# Mutational analysis of a minibinder against a Nocardia acyl carrier protein

The target was an acyl carrier protein from Nocardia.

Target sequence: MLDHLDNELDRAELRAFVADELEFSADEITDTAEFAADLGVDSLSAMELIVVLQKKYRVKLREDELPEVLSLGVLYDLIADKLRAAVR

Starting binder sequence: SNLSEKEAKKIIDETLKELKKEGLDFVKKNINDIDEKDVRDLAIAMHAYMKELVRELFKDKKLSRKYVREAQKEMNKIYKEMLKLYRELKAAQ

Predicted starting complex, target first:
Amino acid sequence: MLDHLDNELDRAELRAFVADELEFSADEITDTAEFAADLGVDSLSAMELIVVLQKKYRVKLREDELPEVLSLGVLYDLIADKLRAAVR
Amino acid sequence: SNLSEKEAKKIIDETLKELKKEGLDFVKKNINDIDEKDVRDLAIAMHAYMKELVRELFKDKKLSRKYVREAQKEMNKIYKEMLKLYRELKAAQ
């Protein structure tokens, strides 16, 4: 088997998925734009996003693991860490 | 179907009213069998339902996004009301 598992999370794919879930264009979801403060995402919408991300990537994102401020960059780092831990 | 914006808005508002009633009734009926996570899980399910409903009502993606965002904010208010009711009923036990 020549195609070894590459566990790198695709940032562009995550950006497109998050943008679609939150009803934004991908250009609006920059790495540092804060979902609540910059984009106006409410708490229920953010919680729903976490649920769908857990299903999409088959990872567990517990509430005590989530920083108070969410952005694409934060989500990328969290999910990437979980995927790397799952391979180990 | 090819609904006007006004007709679609009416369906959204009526559905939000129904979901609010169902959400508050769920809390009242099941107060002894649920926790706050159950309240949140139902609210997330209703939020997902509203998103899909609004996307079905509008073919114009810009208009669809507008009304999904508005529905999401209303669902967040409904969720807060459900939580408030849950906490009031639990405190009364």

All structures and binding outcomes described here were predicted by computation, and none was measured.

1. The first candidate carried R55K/R69Y. In the starting binder, R55 on helix 2 formed salt bridges with target D20 and E23, while R69 on helix 3 lay against target E23 and F24. Each also hydrogen-bonded to the target backbone. Predicted affinity decreased sharply. K55 kept only the E23 bridge and Y69 merely grazed target G40, suggesting a loosened hold on this acidic stretch.

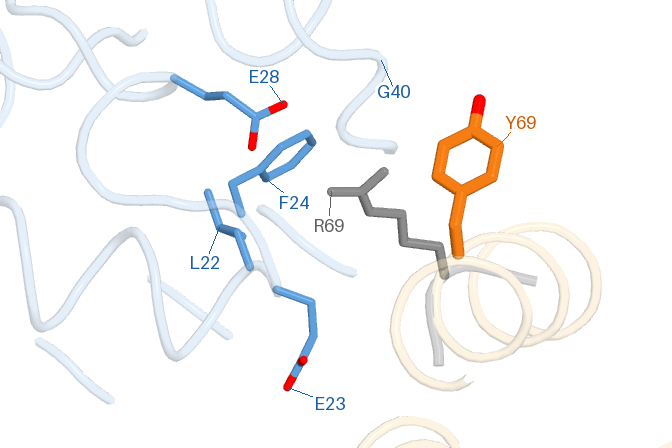
R69Y near target E23, F24 and G40, with the old side chain gray, the new one orange and target residues blue. Throughout, dashed lines are the polar contacts of just the one model drawn; the text goes by what most predictions agree on, which may be fewer bonds.

2. H47R/M75V altered a histidine that contacted target L44 and hydrogen-bonded to S45 and E48, along with a methionine that brushed L44. Computed binding fell far below that of the start. R47 kept the S45 bond and formed a salt bridge with E48, but binder K51 lost its own E48 bridge, and V75 made no stable contact. The arginine may have competed with K51 for the same carboxylate.

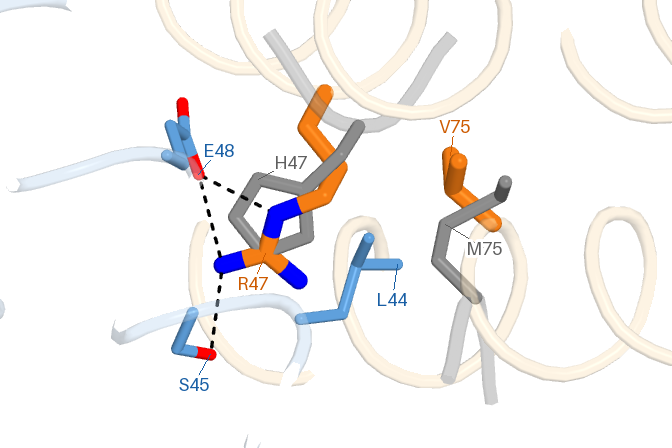
H47R/M75V with target L44, S45 and E48.

3. In R55Y/N76M, the binder's partner for target D20 and E23 changed together with N76, which rested on target D42 and L44 and hydrogen-bonded to S43 and the L44 backbone. This candidate was predicted to bind more weakly than the start. Y55 offered only a hydrogen bond to E23, and M76 kept the packing without the hydrogen bonds. The lost charge pairing at position 55 was a plausible cause.

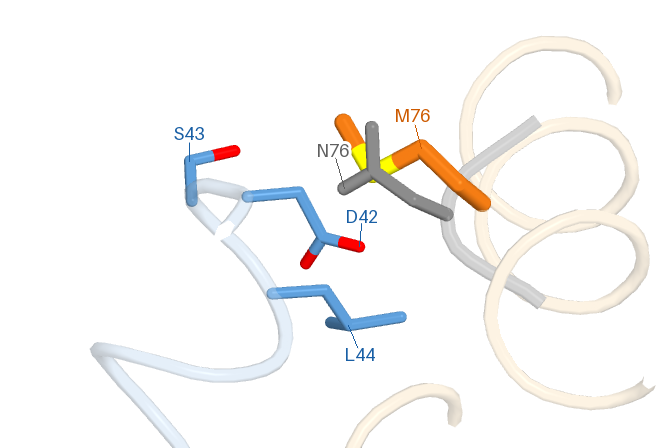
N76M beside target D42, S43 and L44.

4. R55W/K73R replaced the same arginine, which bridged target D20 and E23, and a lysine with no lasting target contact. Relative to the start, computed binding went down steeply. W55 scarcely reached E23 and R73 remained unengaged, so the loss probably arose at position 55, where an uncharged ring cannot form salt bridges.

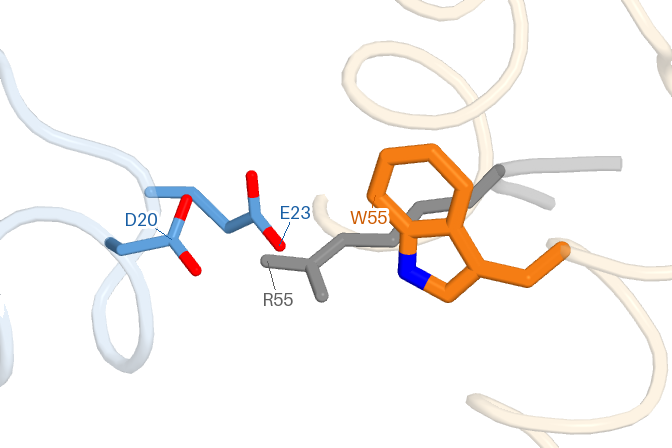
R55W with target D20 and E23.

5. The next candidate was I44E/R69K. Binder I44 had packed against target M47 and E48, and R69 against target E23 and F24. Predicted affinity was much lower than at the start, and no reliable bound arrangement emerged. A glutamate at 44 would be expected to give up nonpolar packing and place a negative charge beside E48.

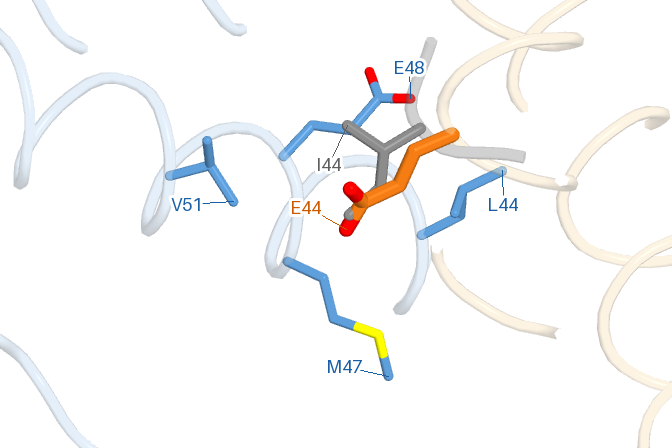
I44E among target L44, M47, E48 and V51.

6. R55N/R69N/Q72K exchanged two arginines facing target D20, E23 and F24, plus a glutamine lightly touching target E21, E23, D42 and S45. Far weaker binding than the start was predicted. The complex could not be modelled with confidence, but neutral, shorter asparagines seemed ill suited to reaching the acidic patch. The effect of K72 could not be separated from theirs.

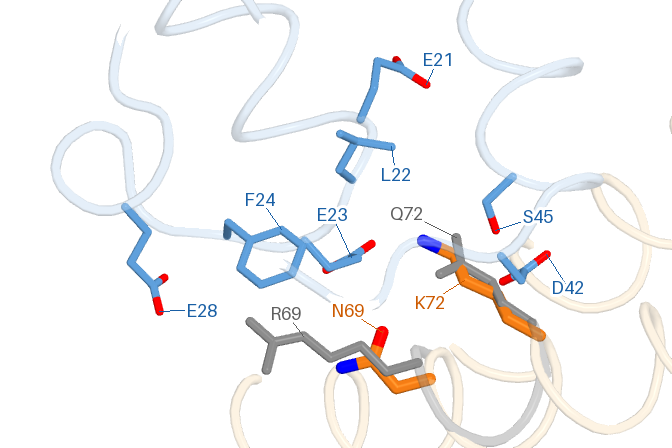
Q72K and R69N near target E21, E23, F24, D42 and S45.

7. With I44R/Q72E, the mutations fell on the isoleucine covering target M47 and E48 and on the glutamine skirting target E21, E23, D42 and S45. Computed binding dropped greatly from the starting level, leaving the binder's placement uncertain. Lost hydrophobic packing at 44 and repulsion between E72 and the target's acids were both possible explanations.

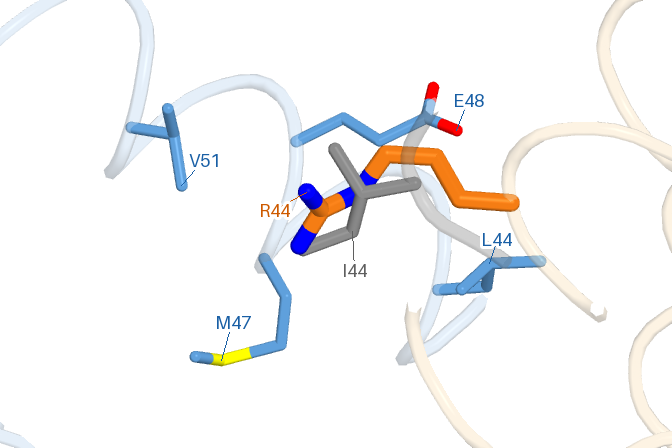
I44R with target L44, M47, E48 and V51.

8. K51E/R65I changed a lysine salt-bridged to target E21 and E48 and an arginine resting on target E23. The candidate was predicted to bind much more weakly than the start. No dependable pose was obtained, although reversing a charge between two target glutamates would probably turn attraction into repulsion.

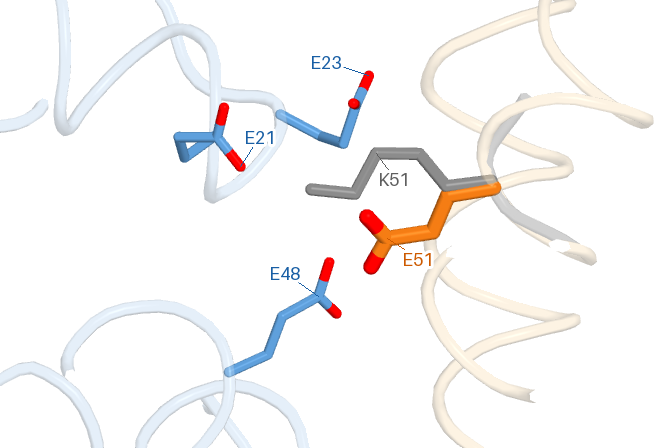
K51E, overlaid on the earlier design's pose, with target E21, E23 and E48.

9. R69K/N76D modified the binder's contacts with target E23 and F24 and with target D42, S43 and L44, respectively. Predicted affinity was essentially unchanged, and the starting design remained the current lead. K69 preserved the packing but not the backbone hydrogen bond. D76 reproduced the asparagine's contacts despite the nearby like charge of D42, presumably because the two side chains are so similar in shape.

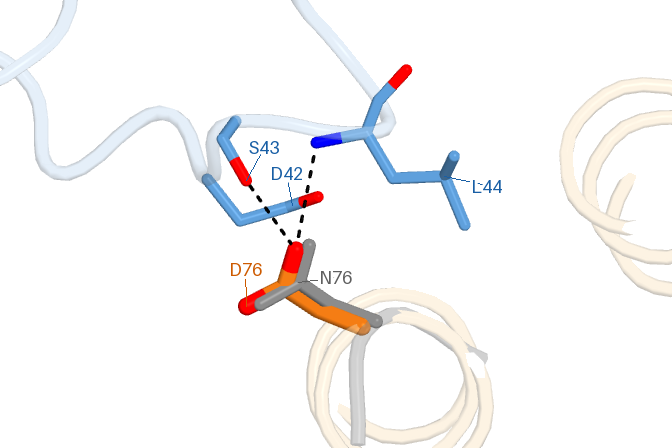
N76D next to target D42, S43 and L44.

10. R40H/A43F/Q72S involved R40, which lay on target M47 and paired with E63; A43, which sat against target L44; and Q72, in loose contact with target E21, E23, D42 and S45. Computed binding went down markedly against the start, and the binding geometry was unresolved. A lost salt bridge or crowding of L44 by phenylalanine could have contributed.

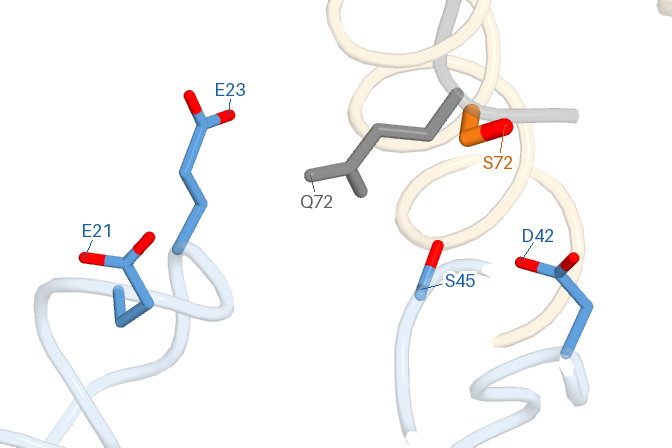
Q72S with target E21, E23, D42 and S45.

11. R69K/N76F again replaced the arginine on target E23 and F24 and the asparagine bonded to target S43 and L44. Predicted affinity increased over the start, and this candidate became the current lead. F76 packed against D42 and L44, K69 bonded to the E23 backbone, and binder R65 gained contacts with that backbone and F24. Candidate 9 differed only at position 76, so phenylalanine was favored over aspartate there, perhaps because it covered surface without bringing a negative charge near D42.

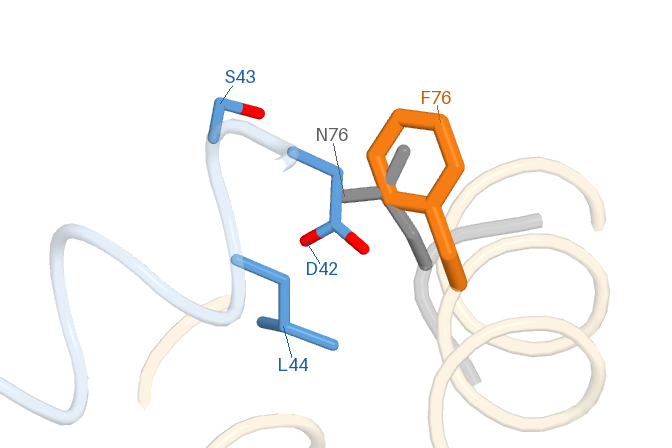
N76F alongside target D42, S43 and L44.

12. R55K/Y79R was built on the new lead, in which R55 engaged target D20 and E23 and Y79 leaned on target L44. A large decrease in predicted affinity followed, with no trustworthy model of the complex. Lysine had already failed to reproduce the contacts of R55 in candidate 1, and a charged arginine was probably a poor neighbor for the target leucine.

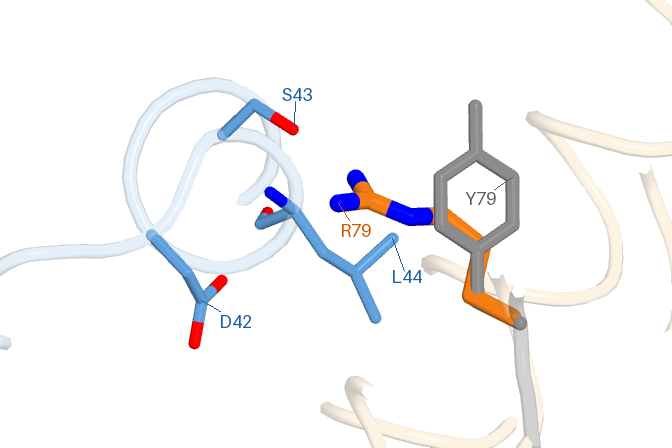
Y79R, overlaid on the earlier design's pose, with target D42, S43 and L44.

13. H47L/A48F replaced the histidine hydrogen-bonded to target S45 and E48 and an alanine just reaching E48. The candidate was predicted to bind more tightly than the current lead, and both mutations were carried forward. L47 packed against target L44, S45 and E48, while F48 only skimmed target E48 and V52. Nonpolar coverage of this target helix may have outweighed the lost hydrogen bonds, though neither mutation was tested alone. Elsewhere, binder R55 lost its salt bridge to target D20, and F76 its packing against L44.

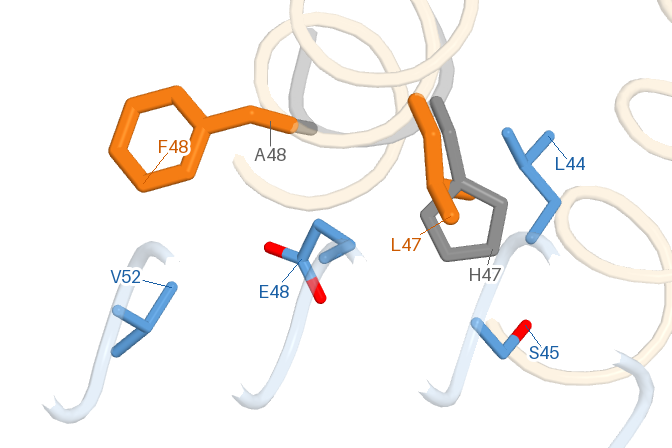
H47L/A48F with target L44, S45, E48 and V52.

14. F48A/K51E/R55A removed the ring near target E48 and V52, the lysine paired with target E21 and E48, and the arginine holding target E23 and the D20 backbone. Computed binding sank far below the current lead, and the contacts could not be assigned reliably. Since alanine at 48 had served in earlier leads, the charge changes were the likelier cause.

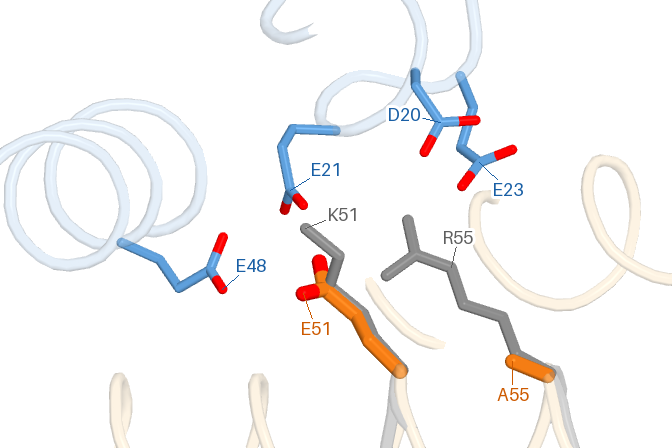
K51E/R55A, overlaid on the earlier design's pose, with target D20, E21, E23 and E48.

15. Next came I44E/V68I/Q72E. In the current lead, I44 contacted target M47, E48 and V51, V68 contacted E23, and Q72 lay loosely by E21, L22, D42 and S45. Predicted affinity decreased greatly, and no convincing pose was found. As in candidates 5 and 7, added negative charge facing an acidic surface was a likely liability, while the role of V68I remained unknown.

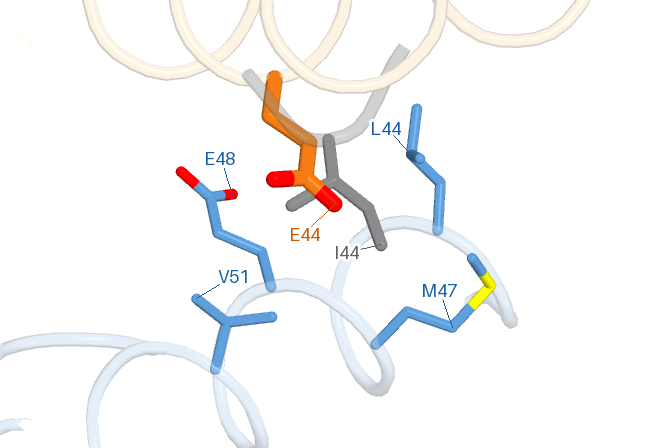
I44E beside target L44, M47, E48 and V51.

16. K59P/R65H/Q72R changed a loop lysine without stable target contact, the arginine bound to target E23 and F24, and the glutamine grazing target E21, L22, D42 and S45. Computed binding went up, making this the current lead. R72 formed salt bridges with target E23 and E48 and hydrogen bonds with S45 and the E21 backbone. H65 retained only packing against E23, P59 stayed unengaged, and binder K61 gained a bridge to target D20, while K51 and R55 lost their bonds to the target backbone. The R72 network was the most plausible source of the gain, although no candidate isolated it.

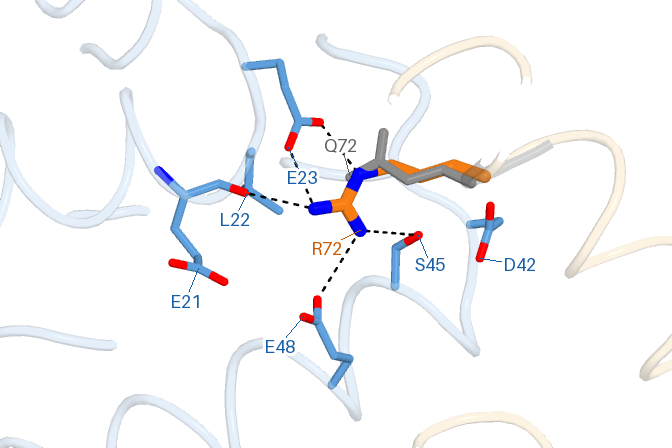
Q72R among target E21, E23, D42, S45 and E48.

The best design overall was candidate 16, which had accumulated H47L/A48F/K59P/R65H/R69K/Q72R/N76F. It was predicted to bind far more tightly than the start, with a confidently modelled interface.

Final binder sequence: SNLSEKEAKKIIDETLKELKKEGLDFVKKNINDIDEKDVRDLAIAMLFYMKELVRELFPDKKLSHKYVKEARKEMFKIYKEMLKLYRELKAAQ

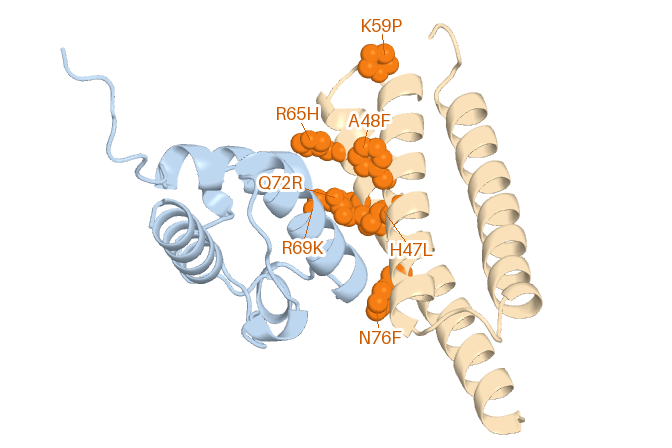
The final complex, with the target pale blue, the binder pale orange and side chains differing from the start as orange spheres.

The predictions favored a binder that meets the target's acids with long, positively charged side chains. In the final binder, K51 paired with target E21 and E48, R55 with E23, R72 with E23 and E48, K61 with D20, and R40 with E63. Either lysine or arginine was accommodated at binder position 69, which joined H65 and V68 around target E23.

They also favored nonpolar cover for the target helix bearing L44, M47 and E48, supplied by binder A43, I44, L47 and Y79, with F48 at the edge. Next to target D42, phenylalanine was preferred to aspartate at binder position 76.

The changes to avoid, on these predictions, were glutamate at binder positions 44, 51 or 72, arginine at 44, 47 or 79, neutral residues at 69, and replacement of R55, even by lysine. Each was tested alongside other mutations, so these cautions are inferences. Positive charge appeared useful where it could reach the target's acids without displacing nonpolar packing or an existing salt bridge.